A binder for this site on a Bacillota phosphoglycerate mutase family protein faces a mixed surface: it must cover exposed leucine and tryptophan side chains on a helix while accommodating the glutamates and histidines around them. All structures and binding effects described here come from computation rather than experiment.

The target sequence is: MIYLMRHGADPDNRFGGWSGNGLTETGRLELHWAKHKLSDKGITSIYSSDLKRAKETAEIVADSLSLDIIYLPQFREVNNGLLAGMEKSEAFEKYPGKYWRKLAWTETWPGGESPEQFFFRIKGSWCDFKKQVGKRNALLVAHGGVINVILCLENGIAYTNKQTHFQIKDAGIVELDV

The starting minibinder, of 71 residues, is: SDDEEDEAKARKLTKNPSNIKFLRALLKVIRKWRRENPDASDADFDEFLAFYKDFLVARGLDYERAKKVLR

The predicted pose of the binder on its target:
Amino acid sequence: MIYLMRHGADPDNRFGGWSGNGLTETGRLELHWAKHKLSDKGITSIYSSDLKRAKETAEIVADSLSLDIIYLPQFREVNNGLLAGMEKSEAFEKYPGKYWRKLAWTETWPGGESPEQFFFRIKGSWCDFKKQVGKRNALLVAHGGVINVILCLENGIAYTNKQTHFQIKDAGIVELDV
Amino acid sequence: SDDEEDEAKARKLTKNPSNIKFLRALLKVIRKWRRENPDASDADFDEFLAFYKDFLVARGLDYERAKKVLR
Repeated sequence: MIYLMRHGADPDNRFGGWSGNGLTETGRLELHWAKHKLSDKGITSIYSSDLKRAKETAEIVADSLSLDIIYLPQFREVNNGLLAGMEKSEAFEKYPGKYWRKLAWTETWPGGESPEQFFFRIKGSWCDFKKQVGKRNALLVAHGGVINVILCLENGIAYTNKQTHFQIKDAGIVELDV
Repeated sequence: SDDEEDEAKARKLTKNPSNIKFLRALLKVIRKWRRENPDASDADFDEFLAFYKDFLVARGLDYERAKKVLR
């Protein structure tokens, strides 16, 4: 059994992606409650994106499970390059009309990755991760875009950046029988 | 607005600006929890709020009064 968890709330007035921003106080407080949903799942290993908001989320959850965390940078959110962590008002002025759903399949964020590059990074990383975990019950702390790709793969749905098929709330948990 | 309502509730418990900021953040968490648990009883809320008891007490807040105000 693999559990996927989206990191807690981070600042909503800034772009995410490869942002260095951590959790908000509200995000930390929500995780203090949400972590109890994992206590009876038999989780024996915790993995996380190494971005600060995912790292902080994994640390809060790991405290109650008494487990170490293995960081996997291959599960970072989309590399949004120059827009990473930028205030949305500034990004709108510098890069008007530039947003994820408008990128062509091979078109990159300025200094970042394309939808194609993101998809194949997550697909490859997910394949390897399932082999690494084997039959163990594991938690993977990651991001909304990452979890959406994984769920598309597991449900036989073609991924596109033009539509989000699986919207996972901040601190949301999905159970996968893989 | 939700922000004005949250501040008013927080001010029933404290005048400390740092505690008001904390309680406003907690009230956002409570609001999300209520949306996700629409059939929850007062006992269910008390069980949920107990996860935050140590945070409230560490800030000098009266937990039993906080329970009633935040309910």

The binder meets the target with its second and third helices. Each step mutates the baseline, the best design so far.

The first step puts methionine in place of Tyr52, which lies against target Leu29, His32 and Trp33 and hydrogen-bonds to the Leu29 backbone. The variant is predicted to bind more weakly. Methionine touches only Leu29, and a new salt bridge from binder Arg59 to target Glu25 apparently cannot make up for the ring and hydroxyl.

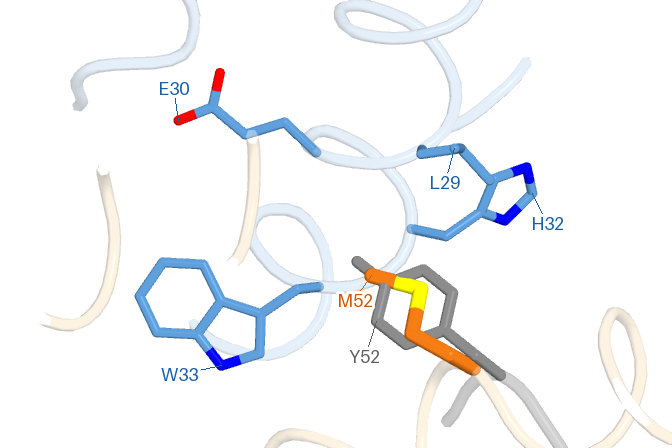
Methionine (orange) in place of Tyr52 (gray), with target Leu29, Glu30, His32 and Trp33 in blue. Each close-up shows one of several predicted models, with close polar atoms joined by dashes; the discussion ignores those that don't recur across predictions.

The next step combines valine in place of Ala25, aspartate in place of Glu36 and leucine in place of Phe48. On the target, the alanine touches Glu25 and Thr26, the glutamate lies near the like-charged Glu30, and the phenylalanine meets Trp33. The set is expected to enhance affinity and becomes the baseline. Val25 and neighbouring binder Leu26 now reach target Leu29, while Leu48 keeps the tryptophan contact. Asp36, still near Glu30, forms a salt bridge with target Lys169. Both packing and charge pairing may contribute, but their effects cannot be separated.

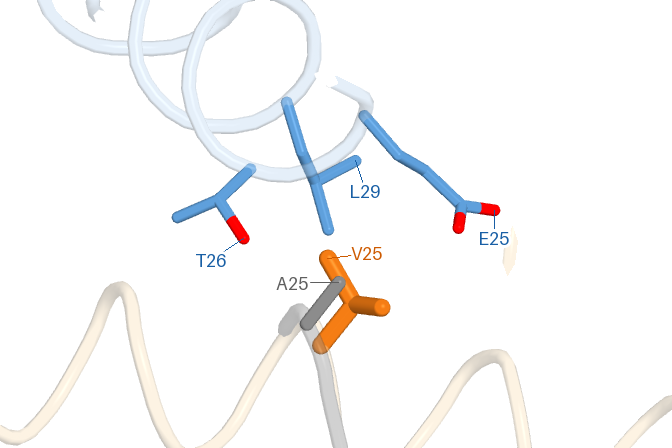
Valine in place of Ala25, beside target Glu25, Thr26 and Leu29.

Threonine in place of Val25 is then paired with glutamate in place of Tyr52, altering two residues that rest on target Leu29. Predicted binding is far weaker, and no reliable bound arrangement emerges. Polar groups probably make poor partners for the leucine, though either mutation could be responsible.

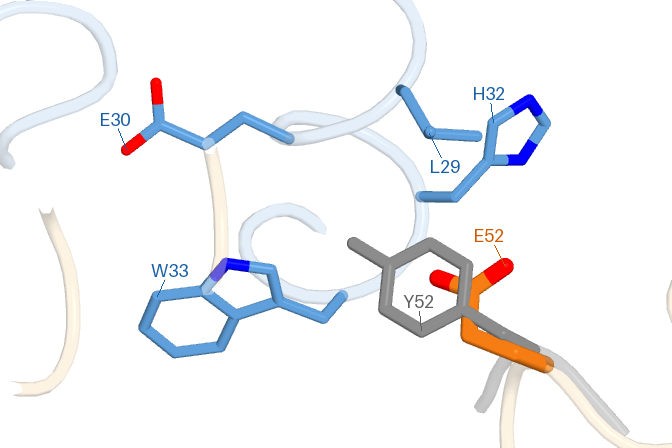
Glutamate in place of Tyr52, overlaid on the baseline pose near target Leu29, His32 and Trp33.

Asparagine in place of Tyr52 changes only the side chain spanning target Leu29, His32 and Trp33. It is predicted to be very harmful, leaving the binder's placement uncertain. A short amide can hydrogen-bond, but presumably lacks tyrosine's reach and broad surface.

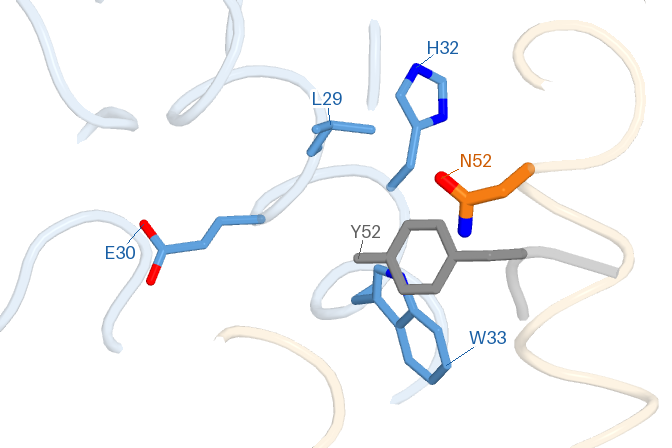
Asparagine in place of Tyr52, with target Leu29, His32 and Trp33.

Alanine in place of Val25 comes next, with phenylalanine in place of binder Trp33. The valine touches target Glu25, Thr26 and Leu29, and the tryptophan meets the target's own Trp33. The pair is expected to reduce affinity. Phenylalanine keeps the aromatic contact, but alanine reaches only Glu25, and binder Leu26 loses Leu29, suggesting that thinner packing is the cost.

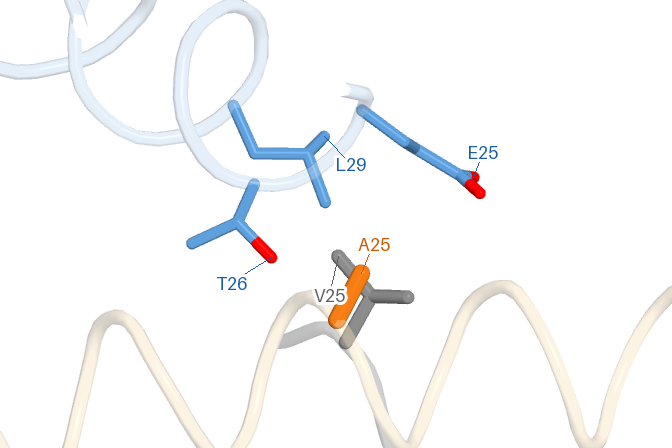
Alanine in place of Val25, near target Glu25, Thr26 and Leu29.

On the third helix, tyrosine in place of Leu48 alters a contact with target Trp33. This is predicted to diminish binding sharply. Tyrosine still touches the tryptophan, so the contacts offer no explanation; its rigid, hydroxyl-bearing ring may fit poorly.

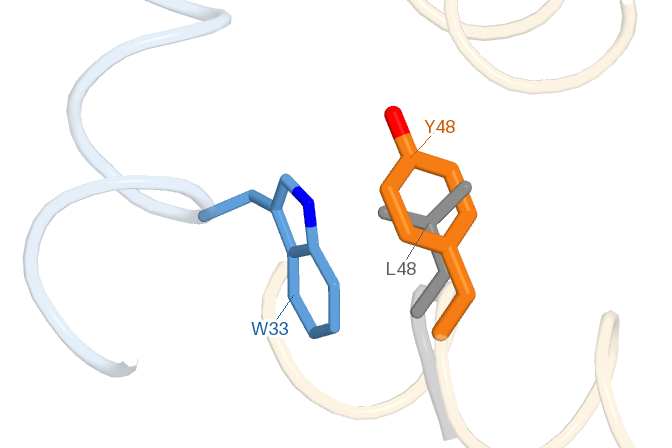
Tyrosine in place of Leu48, beside target Trp33.

Histidine in place of Asp36 changes a residue that pairs with target Lys169 but also sits near target Glu30. The variant is predicted to bind more weakly. Histidine touches the lysine without a salt bridge, a loss that seems to outweigh a new bridge between binder Lys32 and target Asp170.

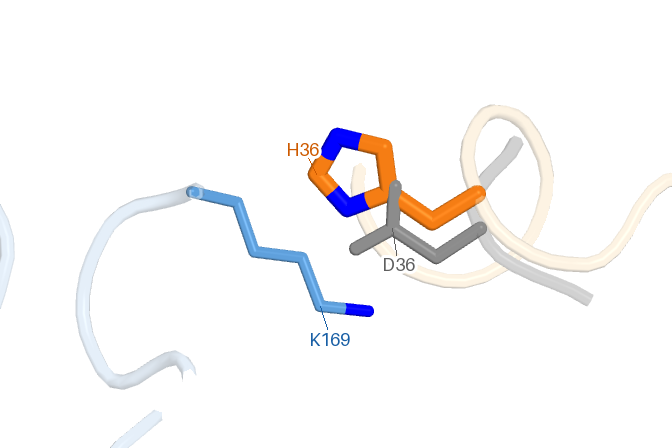
Histidine in place of Asp36, with target Lys169.

Another step puts glutamate in place of Lys21, which grazes target Glu25, and methionine in place of Phe51, which rests on target Trp33 and His36. Together they are expected to reduce affinity greatly, and the model finds no dependable pose. Charge repulsion and lost aromatic packing are both plausible causes.

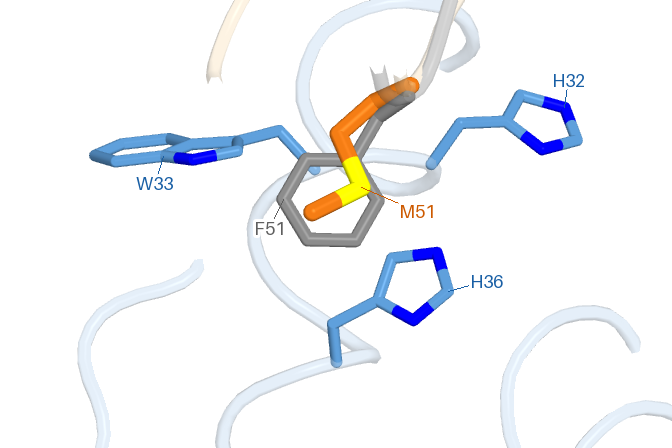
Methionine in place of Phe51, with target His32, Trp33 and His36.

Leucine in place of Phe55 changes a third-helix contact with target His32. The mutation is predicted to boost binding and is carried forward. Leucine touches the same histidine, so the contacts leave the gain unexplained, although a smaller side chain may settle there more easily.

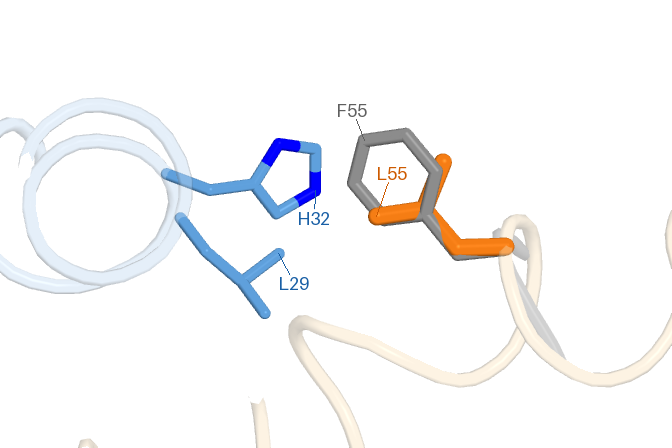
Leucine in place of Phe55, with target Leu29 and His32.

The following step puts tryptophan in place of both Val25 and Leu26, which share target Leu29, and glutamate in place of Lys32. On the target, that lysine forms a salt bridge with Glu30, touches Lys169 and hydrogen-bonds to the Asp170 backbone. The design is predicted to bind far more weakly and cannot be placed with confidence. The large rings may crowd the interface, and the reversed charge may repel Glu30.

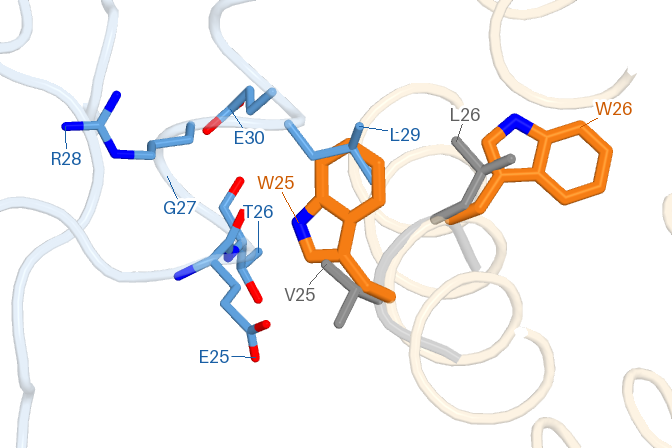
Tryptophans in place of Val25 and Leu26, overlaid on the baseline pose along target Glu25 to Glu30.

Arginine in place of Val29, asparagine in place of Phe51 and tyrosine in place of Leu55 arrive together. The valine meets target Leu29 and Glu30, the phenylalanine target Trp33 and His36, and the leucine target His32. The combination is predicted to be very harmful. No trustworthy pose results, perhaps because three nonpolar contacts become more polar at once.

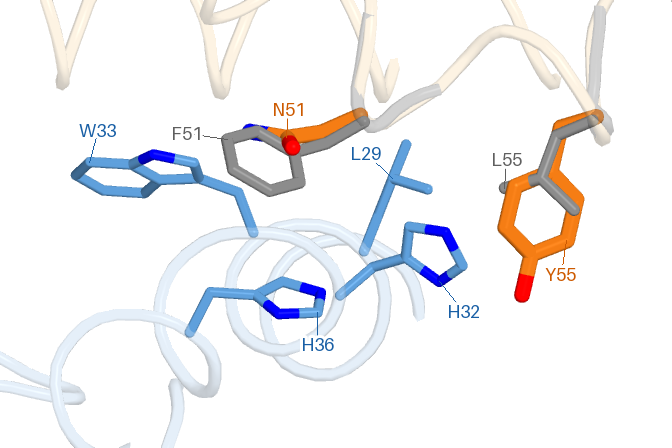
Tyrosine in place of Leu55 and asparagine in place of Phe51, overlaid on the baseline pose near target Leu29, His32, Trp33 and His36.

Aspartate in place of Leu48 and isoleucine in place of Phe51 alter two neighbours of target Trp33. They are predicted to diminish binding greatly, with no well-defined complex. Burying a carboxylate against the indole would be costly, as might losing the flat phenyl ring.

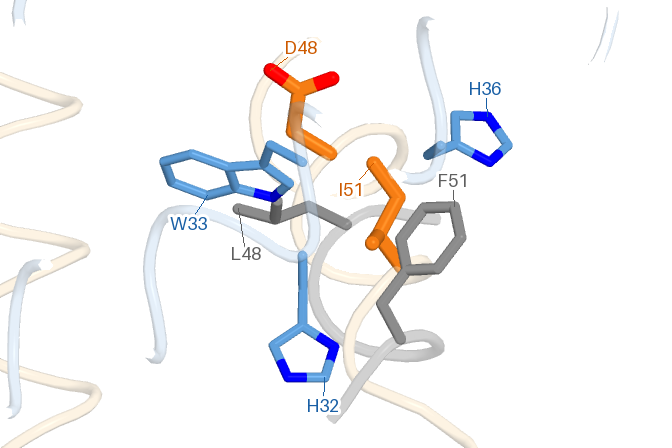
Isoleucine in place of Phe51 and aspartate in place of Leu48, with target His32, Trp33 and His36.

Arginine in place of Leu48 revisits the contact with target Trp33. It is expected to reduce affinity. Arginine still touches that tryptophan, probably through its hydrocarbon stem, but binder Trp33 no longer does. New contacts from binder Lys28 and Val29 to target Thr26, and a hydrogen bond from binder Asp54 to target His32, apparently do not compensate.

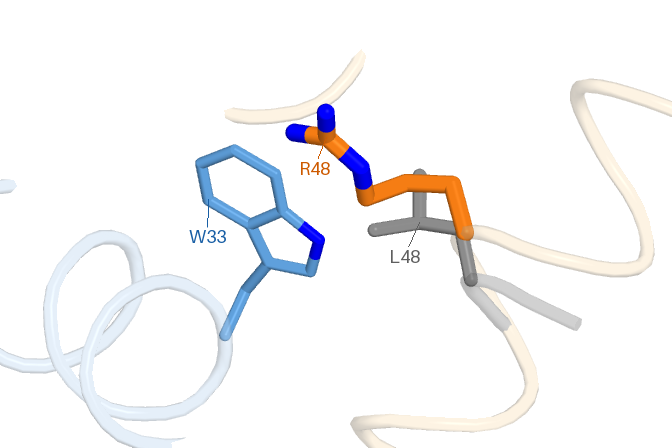
Arginine in place of Leu48, beside target Trp33.

Alanine in place of Leu48 shortens the same partner of target Trp33. The variant is predicted to bind much more weakly. Alanine makes no consistent target contact, although binder Val29, Lys32 and Asp54 gain interactions with target Thr26, Asp170 and His32, respectively. The milder penalty for arginine suggests that reaching the tryptophan matters, though tyrosine shows that reach alone is insufficient.

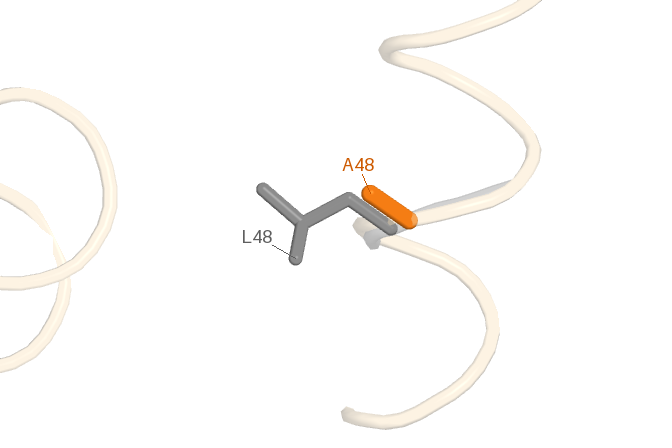
Alanine in place of Leu48, with the baseline binder overlaid on the new pose and no target residue close enough to draw.

Phenylalanine in place of binder Trp33 is now combined with methionine in place of Leu48; both outgoing residues lie against target Trp33. The pair is predicted to be helpful and joins the baseline. Both replacements keep that contact, so the cause is unclear. A smaller ring and a flexible nonpolar chain may fit around the indole better together.

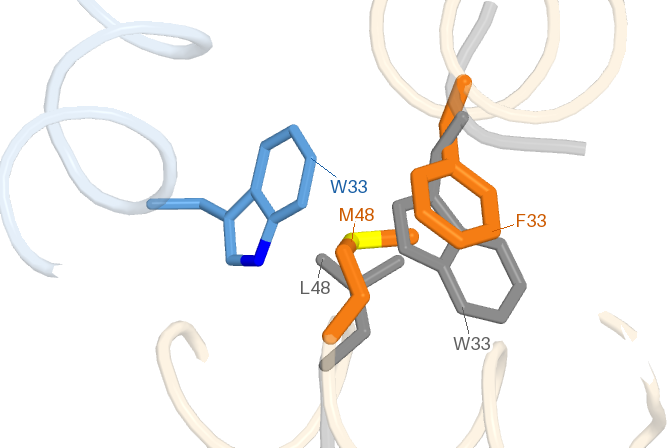
Phenylalanine in place of binder Trp33 and methionine in place of Leu48, beside target Trp33.

A further step puts alanine in place of Val25, tryptophan in place of Phe33 and proline in place of Phe51. The valine covers target Glu25, Thr26 and Leu29, and both rings touch target Trp33. The set is expected to reduce affinity greatly. Alanine retains only Glu25, binder Leu26 leaves Leu29, and the new tryptophan keeps the aromatic contact. Proline touches only target His36 and loses a backbone hydrogen bond to target His32. Binder Tyr52 gains a hydrogen bond to the target Trp33 backbone and binder Asp36 moves clear of target Glu30, but lost packing and proline's strain on the helix probably dominate.

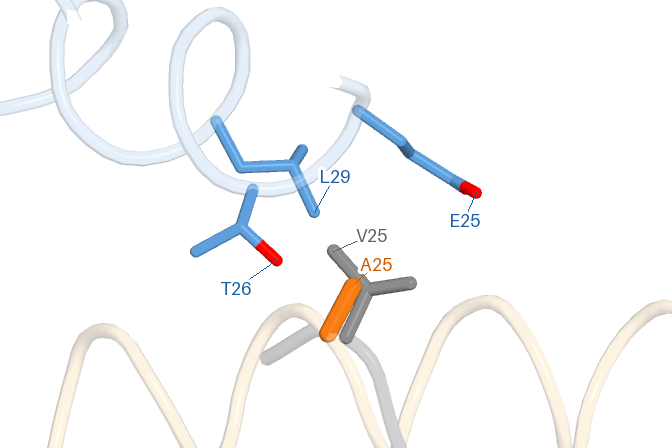
Alanine in place of Val25, with target Glu25, Thr26 and Leu29.

The best design therefore carries Val25, Phe33, Asp36, Met48 and Leu55. It is predicted to bind far more tightly than the starting minibinder, through a confidently modelled interface.

Its sequence is: SDDEEDEAKARKLTKNPSNIKFLRVLLKVIRKFRRDNPDASDADFDEMLAFYKDLLVARGLDYERAKKVLR

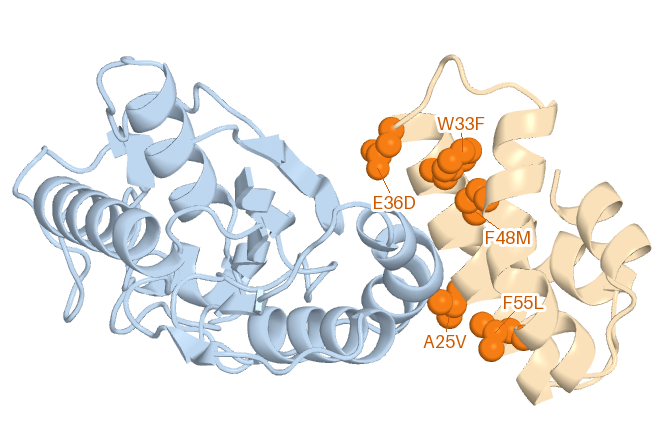
The final complex, with the target pale blue, the binder pale orange and side chains that differ from the start as orange spheres.

The predictions favor a binder that encloses target Leu29 and Trp33 in well-fitted nonpolar side chains. Binder Phe22, Val25, Leu26 and Val29 surround the leucine, while Phe33, Met48 and Phe51 surround the tryptophan. Binder Tyr52 links the two patches and adds a hydrogen bond to the target backbone. Position 48 appears to need a medium-sized, nonaromatic hydrophobic chain, and at position 55 leucine is preferred to phenylalanine against target His32. At the rim, the favored design pairs opposite charges: binder Lys21, Lys32 and Asp36 with target Glu25, Glu30 and Lys169, respectively.

The predictions disfavor methionine or asparagine at binder position 52, alanine, tyrosine or arginine at 48, and histidine at 36. On the less direct evidence of combined mutations, they also argue against replacing Phe51, shrinking or greatly enlarging Val25, making the central contacts polar, or reversing the charges of the rim lysines.